Target, FMN-dependent NADPH-azoreductase from Actinomycetes: MKIGIISGSVRQGRNSAHVARWVASSVKDLGLADVDFEVVPLADYQLPAFDSPISPMAATEPFENPEVARWGRTIASFDAYILVTPEYNHSVPGALKNAVDWLGRELHGKPIAFVSYGADGGVRATEHWRQIVANFEMIDIRSSIALGLFTDFDKDGIAPQPRRAAEIATLANSLVATTRRWQRDLTSQAA

Starting nanobody binder, numbered sequentially along its chain: EVQLQASGGGLVQAGGSLRLSCAASGRTISRLTFAWFRQAPGKEREFVTAIEWYYGDTSYTDSVKGRFTISRDNAKNTVYLEMNSLKPEDTAVYYCATGPGSLSAMRKNPSGANYWGQGTQVTVSS

Predicted starting complex, target first:
Amino acid sequence: MKIGIISGSVRQGRNSAHVARWVASSVKDLGLADVDFEVVPLADYQLPAFDSPISPMAATEPFENPEVARWGRTIASFDAYILVTPEYNHSVPGALKNAVDWLGRELHGKPIAFVSYGADGGVRATEHWRQIVANFEMIDIRSSIALGLFTDFDKDGIAPQPRRAAEIATLANSLVATTRRWQRDLTSQAA
Amino acid sequence: EVQLQASGGGLVQAGGSLRLSCAASGRTISRLTFAWFRQAPGKEREFVTAIEWYYGDTSYTDSVKGRFTISRDNAKNTVYLEMNSLKPEDTAVYYCATGPGSLSAMRKNPSGANYWGQGTQVTVSS
Repeated sequence: MKIGIISGSVRQGRNSAHVARWVASSVKDLGLADVDFEVVPLADYQLPAFDSPISPMAATEPFENPEVARWGRTIASFDAYILVTPEYNHSVPGALKNAVDWLGRELHGKPIAFVSYGADGGVRATEHWRQIVANFEMIDIRSSIALGLFTDFDKDGIAPQPRRAAEIATLANSLVATTRRWQRDLTSQAA
Repeated sequence: EVQLQASGGGLVQAGGSLRLSCAASGRTISRLTFAWFRQAPGKEREFVTAIEWYYGDTSYTDSVKGRFTISRDNAKNTVYLEMNSLKPEDTAVYYCATGPGSLSAMRKNPSGANYWGQGTQVTVSS
């Protein structure tokens, strides 16, 4: 099983990278059998503004833009996701929304969990993402993490409150269990 | 629902070549991963290779890497397995399978496959 930890900010030297590394370290320490976690920094992709005349859900072949194709290929390689998302202007970040707007089949039906951060923990961004991923028929995990900018960070980056360790363990175990159930259900239909 | 028809098996001398085909019919297959599995007599079914249809990414078990090539043809909705430098230990019933699971899921666990073709026999004589 391969799970993508998507670092959802393109701002250089920003909290998304710190949060994604903390998530990756925390889930590795759980020692989950046959589960590989991989960080995917959105900042590594030079994606244009979405301008396709073809819906990505209806596309029959990869888009010609090599950065769009590389993004889609990387996202398609995962069975499930942890989306690390800031909250910008009470909503989802524009660059991350644009990245998702290029996708269709790559996300369709797959499990996803959210780790948000912001002044109010980024909870509005998470709830907006739940609505967005419903269009892909994704399985969003009830467990989420809402990191407070003033309580879970210091001058050097992420400094999570002690309770966050139990929260990430609950989130990761729930995501893995949901992904295994989804894969088992697919196999039981193959009689 | 997807139906799979595997063909192209046969008897071949060691060092020879075969091409297997897996024709898919039914719904749109561009969301799917296709895999070949094989089962030798008295052994468990094992992963051989897989291709993710849309991006064309592939995975191979170590024992066939460099000798076997998986490919697909969009116009024919068909997956191919080119088998070169065949060895007696490649003797098995070969199954094609498909499902929405990733390459990683298909490689590690057959649970990534919903639909299975009937097998085709490959026999490599020494």

All structures and binding outcomes here are computed predictions, not laboratory measurements.

## Design 1: Tyr54Ile

Q: Does Tyr54Ile improve predicted binding over the starting design?

A: No; predicted binding is neither better nor worse. In the binder's CDR2 loop, Tyr54 rests against target Thr60, Glu61, Pro62 and Arg105 and hydrogen-bonds to the Glu61 backbone. Isoleucine keeps only the Pro62 and Arg105 contacts, suggesting that the hydrogen bond is dispensable. The starting design remains the running best.

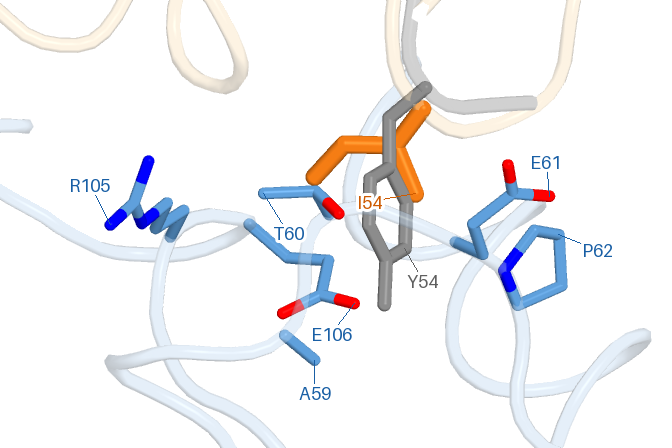
Tyr54Ile, with the old side chain in gray, the new one in orange and target residues, including Glu61, Pro62 and Arg105, in blue. Here and below, any dashes link polar atoms that lie close in one sampled model; the discussion ignores those that don't recur across predictions.

## Design 2: Ser102Thr

Q: Is the Ser102Thr variant predicted to be a stronger binder than the running best, or a weaker one?

A: A stronger one. In CDR3, threonine keeps serine's side-chain hydrogen bond to target Asp79, though not the backbone one. Elsewhere, binder Asn114 gains contacts with target Thr187 and Ala190, while binder Ser30 loses a hydrogen bond to target Arg105. The added methyl group may help settle the loop while preserving the hydroxyl. Ser102Thr is carried forward.

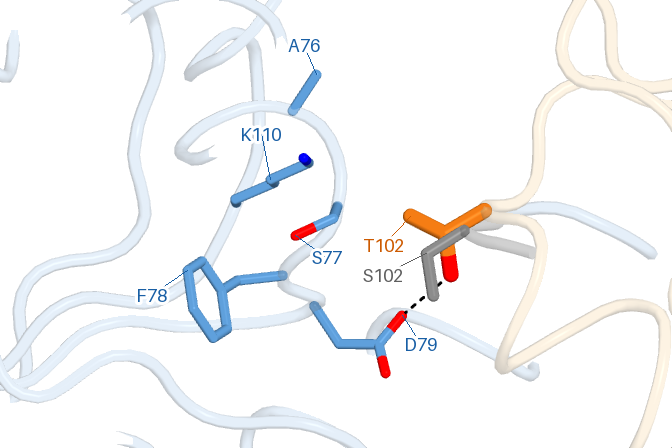
Ser102Thr beside target Ser77, Phe78, Asp79 and Lys110.

## Design 3: Tyr54Val and Asn114Leu

Q: Is the variant with Tyr54Val and Asn114Leu expected to bind more tightly than the running best?

A: No; predicted binding is far weaker. Val54 still meets target Glu61, Pro62 and Arg105 but loses Thr60 and the hydrogen bond to Glu61. In CDR3, Leu114 lies against target Leu186 and Gln189, giving up asparagine's Ala190 contact and its hydrogen bond to the Thr187 backbone. Since isoleucine is tolerated at 54, leucine at 114 may be the costlier change, but neither is tested alone. Both are dropped.

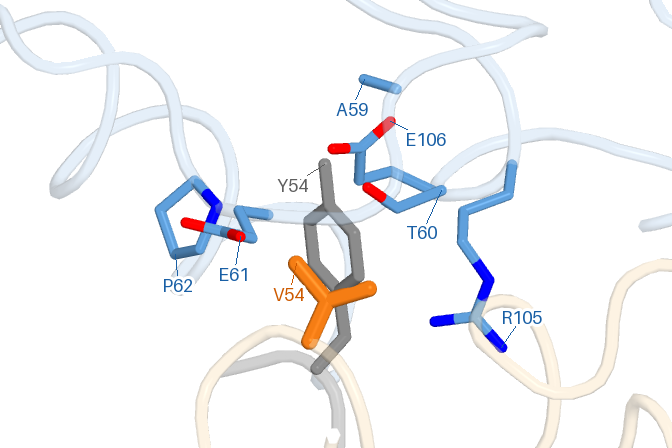
Tyr54Val beside target Thr60, Glu61, Pro62 and Arg105.

## Design 4: Ser104Arg and Lys108Phe

Q: Do Ser104Arg and Lys108Phe represent an improvement in modelled binding?

A: No, a regression. Both original CDR3 residues only graze the target. Arg104 reaches target Lys2 and forms a salt bridge with Asp36, while Phe108 finds no lasting partner. Binder Asn114 also loses its hydrogen bond to target Thr187. The new salt bridge apparently fails to offset the pair's costs, and neither substitution is kept.

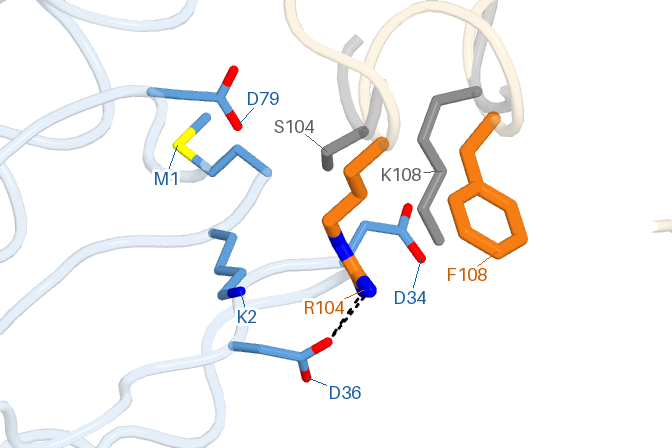
Ser104Arg and Lys108Phe near target Met1, Lys2, Asp34 and Asp36.

## Design 5: Asp57Gln and Pro100Gly

Q: Do Asp57Gln and Pro100Gly give a stronger or a weaker predicted binder?

A: Neither; it is predicted to bind equivalently. In CDR2, Gln57 stays against target Arg73, replacing aspartate's salt bridge with a hydrogen bond to that residue's backbone. In CDR3, Gly100 loses most of proline's contact with target Leu186. Neither original interaction looks essential, although opposing effects could cancel. The running best stands.

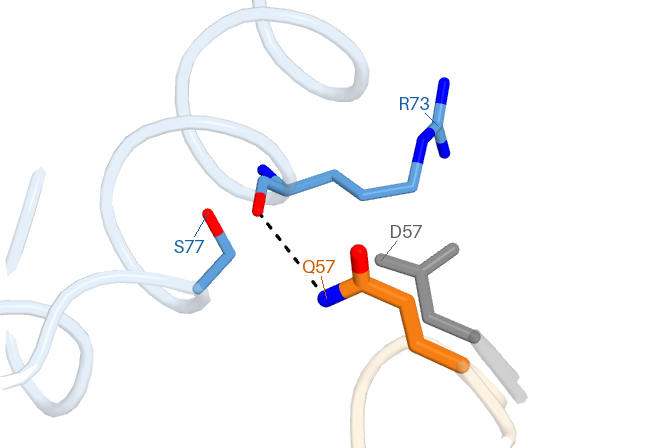
Asp57Gln beside target Arg73 and Ser77.

## Design 6: Arg31Trp and Asn114Gln

Q: With Arg31Trp and Asn114Gln, is the binder predicted to hold the target more tightly?

A: Yes, predicted binding is tighter. In CDR1, Arg31 hydrogen-bonds to the backbone of target Met57 but puts a positive charge beside target Arg105. Tryptophan lays a neutral ring against Arg105 and Glu106, plausibly relieving repulsion. Gln114 keeps the contact with target Ala190, and binder Lys108 gains a salt bridge to target Asp34. The gain cannot be assigned to either substitution alone, and both are carried forward.

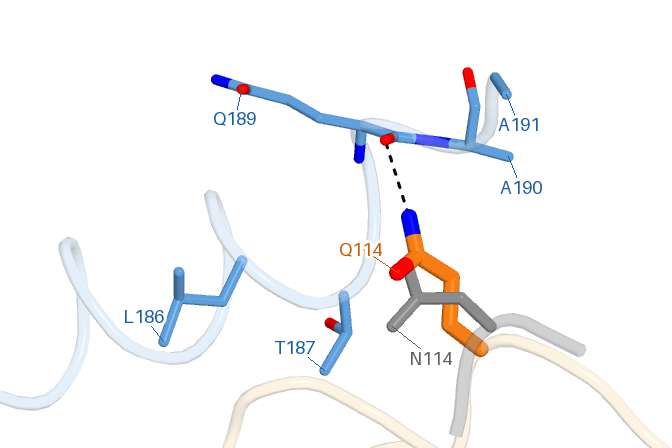
Asn114Gln beside target Leu186, Thr187, Gln189 and Ala190.

## Design 7: Thr102Phe

Q: Does Thr102Phe improve computed binding to the target?

A: No, it is a large regression. Thr102 sits against target Asp79 and hydrogen-bonds to it. Phenylalanine has no hydroxyl to offer that carboxylate and instead meets target Lys110 and Trp182. Binder Lys108 also loses its salt bridge. The site seems to need a small polar side chain, and Thr102 stays.

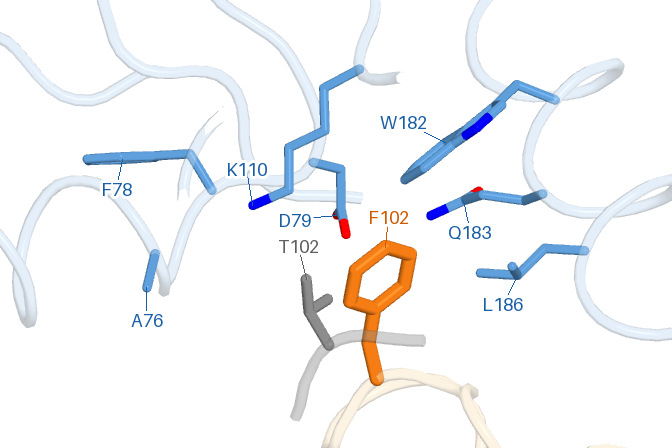
Thr102Phe among target Asp79, Lys110, Trp182 and Leu186.

## Design 8: Tyr54Phe and Tyr115Met

Q: Which better describes the variant with Tyr54Phe and Tyr115Met: a stronger predicted binder, or a weaker one?

A: Neither; it is about level with the running best. Phe54 loses the hydrogen bond to target Glu61 but covers Ala59 through Pro62, again suggesting that the hydroxyl adds little. At CDR3 position 115, neither tyrosine nor methionine engages the target consistently. Neither substitution is kept.

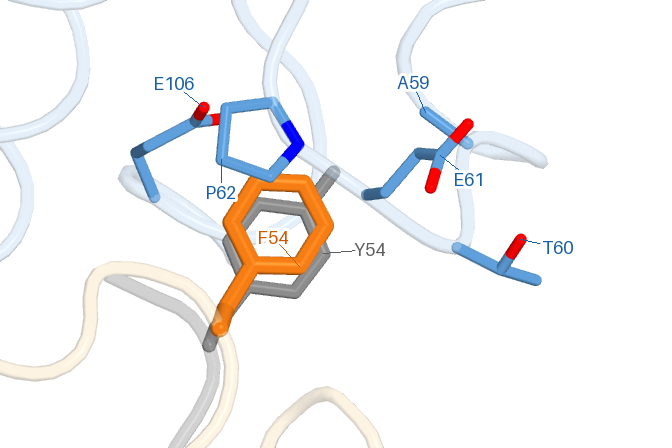
Tyr54Phe beside target Ala59, Thr60, Glu61 and Pro62.

## Design 9: Gly112Asn

Q: Is the Gly112Asn variant expected to bind more tightly than the running best?

A: No, expected binding is essentially unchanged. Gly112 in CDR3 only brushes target Thr187, and asparagine adds just a faint touch on Gln183. Binder Tyr55 picks up target Ala69 without evident benefit. Position 112 appears peripheral, and glycine is retained.

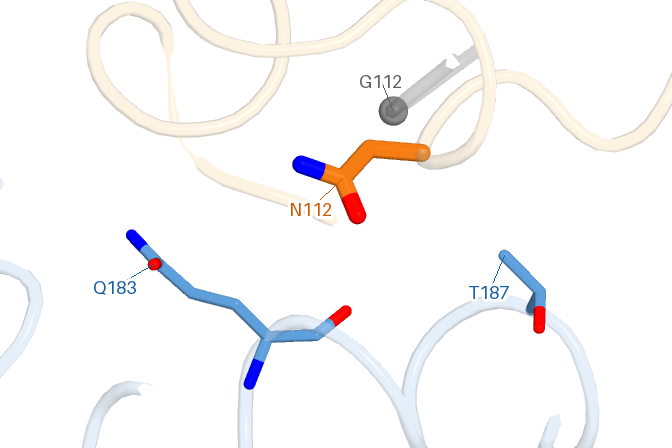
Gly112Asn near target Gln183 and Thr187.

## Design 10: Gln114Val

Q: Does Gln114Val represent an improvement in predicted binding?

A: No; it is neither better nor worse. Valine keeps glutamine's contact with target Ala190 and also leans on Thr187. A polar side chain therefore seems optional here, so hydrophobicity at 114 is unlikely by itself to explain Design 3. Gln114 stays.

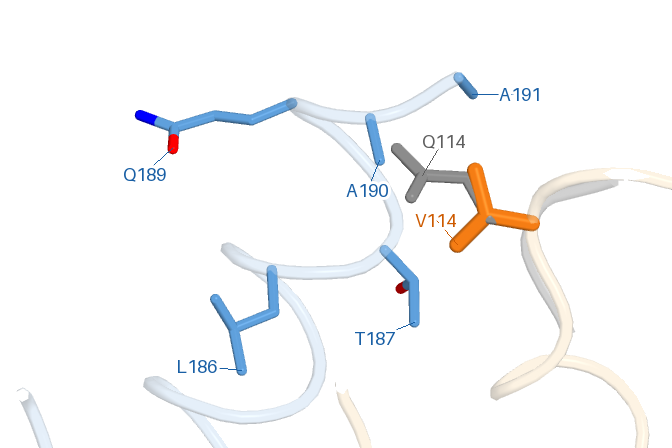
Gln114Val beside target Leu186, Thr187 and Ala190.

## Design 11: Pro100Leu and Ser111Glu

Q: Do Pro100Leu and Ser111Glu make modelled binding stronger or weaker?

A: Neither; it is equivalent. Leucine takes over proline's nonpolar contact with target Leu186, and CDR3 position 111 only skims target Thr187 with either side chain. Binder Trp31 trades target Glu106 for Met57 and His108, and binder Tyr54 regains Arg105, with no net advantage. The running best is unchanged.

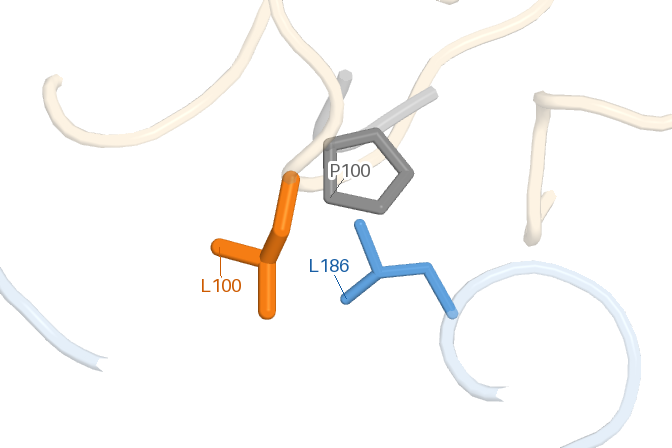
Pro100Leu beside target Leu186.

## Design 12: Glu52Phe and Lys108Ser

Q: Is the variant with Glu52Phe and Lys108Ser predicted to bind more tightly than the running best?

A: Yes, it is. Glu52 in CDR2 has no stable target contact, and phenylalanine only just reaches target Ala76. Ser108 gives up lysine's salt bridge and hydrogen bond to target Asp34, leaving a slight contact with Met1. Binder Asp57 also loses its salt bridge to target Arg73. These contacts do not explain the gain, and neither substitution can claim it alone. Both are carried forward.

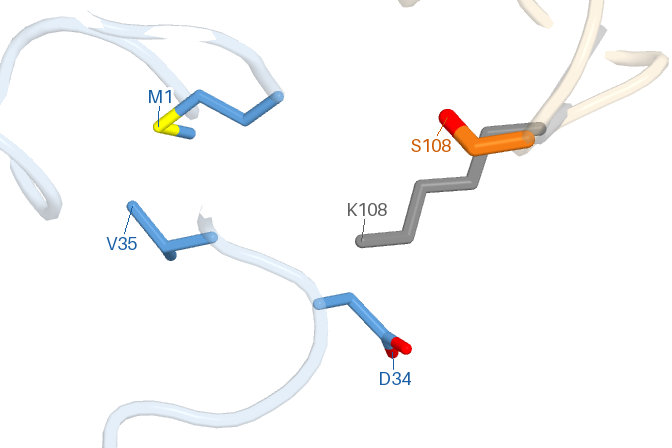
Lys108Ser near target Met1, Asp34 and Val35.

## Design 13: Tyr54Met and Tyr55Phe

Q: Do Tyr54Met and Tyr55Phe improve predicted binding?

A: No; it stays about the same. Met54 still lies along target Thr60 to Pro62, without the hydrogen bond. Its CDR2 neighbour Phe55 keeps tyrosine's contacts with target Pro62, Gly72, Arg73 and Ala76 but loses Glu106, the hydroxyl's partner. Binder Ser30 and Trp31 gain hydrogen bonds to the target backbone at Thr60 and Ala59, which may compensate. Both tyrosines stay.

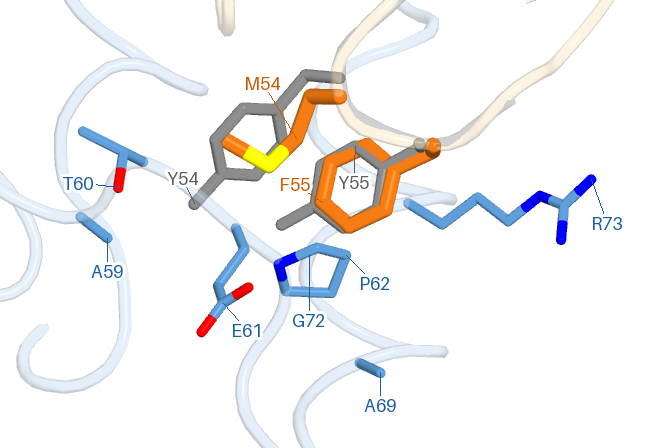
Tyr54Met and Tyr55Phe beside target Thr60, Glu61, Pro62, Gly72 and Arg73.

## Design 14: Thr102Phe

Q: On the current running best, does Thr102Phe give a stronger or a weaker predicted binder?

A: A much weaker one. The hydrogen bond to target Asp79 disappears again, and this time the ring settles against target Ser77. Binder Pro100 loses target Leu186, though binder Tyr115 gains a hydrogen bond to the Ala190 backbone. A large loss in two backgrounds strengthens the case for a small hydrogen-bonding residue here. Thr102 is retained.

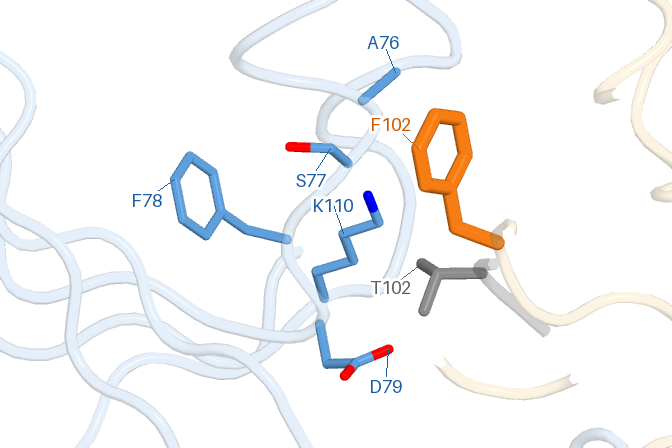
Thr102Phe beside target Ala76, Ser77, Asp79 and Lys110.

## Design 15: Ser30Glu and Ser111Leu

Q: Are Ser30Glu and Ser111Leu expected to tighten binding?

A: No, predicted binding is essentially unchanged. Ser30 in CDR1 now has no persistent target contact, whereas glutamate forms a salt bridge with target Arg105. Leu111, like serine, hardly reaches target Thr187. The new charge pair may only repay the cost of shedding water. Neither substitution is kept.

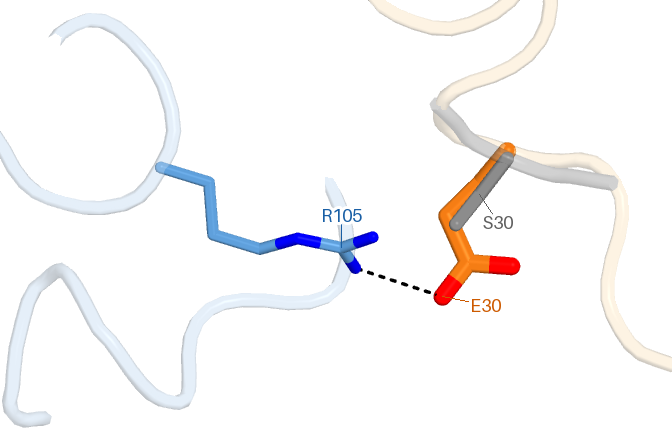
Ser30Glu beside target Arg105.

## Design 16: Tyr55Arg and Tyr115Met

Q: Do Tyr55Arg and Tyr115Met represent an improvement in computed binding?

A: No, a large regression. The variant cannot be placed reliably on the target, so its contacts are unknown. Tyr115 only grazes target Ala190, and methionine there is tolerated in Design 8, which points to Tyr55Arg as the likelier cause. It removes a ring nestled among five target residues and could bring a positive charge next to target Arg73. Both substitutions are dropped.

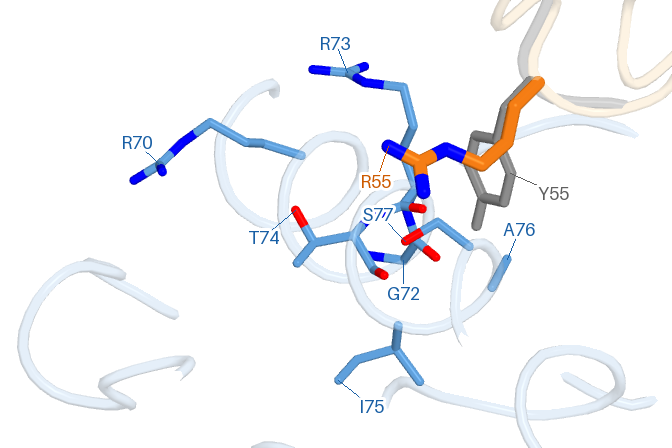
Tyr55Arg, laid onto the earlier design's pose, near target Gly72, Arg73 and Ala76.

## What this target wants

The best overall is Design 12, which carries Arg31Trp, Glu52Phe, Ser102Thr, Lys108Ser and Asn114Gln. It has a confidently modelled interface and is predicted to bind far better than the starting design.

Final sequence: EVQLQASGGGLVQAGGSLRLSCAASGRTISWLTFAWFRQAPGKEREFVTAIFWYYGDTSYTDSVKGRFTISRDNAKNTVYLEMNSLKPEDTAVYYCATGPGTLSAMRSNPSGAQYWGQGTQVTVSS

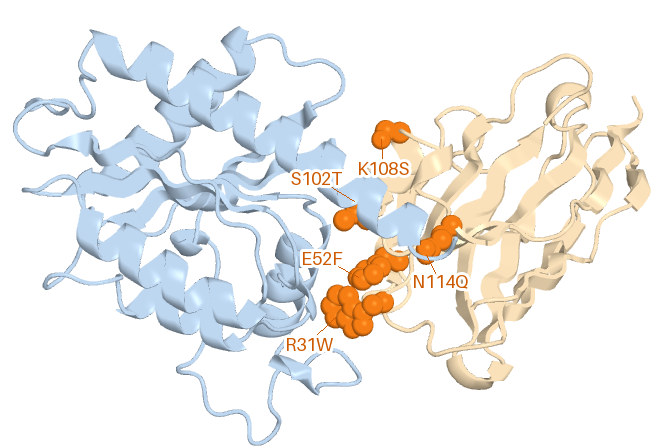
The whole final complex, with the target in pale blue, the binder in pale orange and the side chains that differ from the start as orange spheres.

The predictions favor two apparent anchors on the binder. One is a small hydroxyl-bearing residue at 102, threonine ahead of serine, bonded to target Asp79. The other is an aromatic ring at 55, set among target Pro62, Gly72, Arg73 and Ala76.

Around these, they favor tryptophan at 31 against target Arg105, along with Gln114, Phe52 and Ser108, although these four arrive only in pairs. Binder position 54 accepts tyrosine, phenylalanine, methionine or isoleucine beside target Pro62. Position 114 takes glutamine or valine against target Ala190, while 57 and 100, on target Arg73 and Leu186, appear tolerant.

The predictions argue against phenylalanine at 102 and probably arginine at 55, as well as Val54 with Leu114 and Arg104 with Phe108. They give little reason to chase extra salt bridges, since the designs that introduce one at 30 or 104 bring no predicted gain.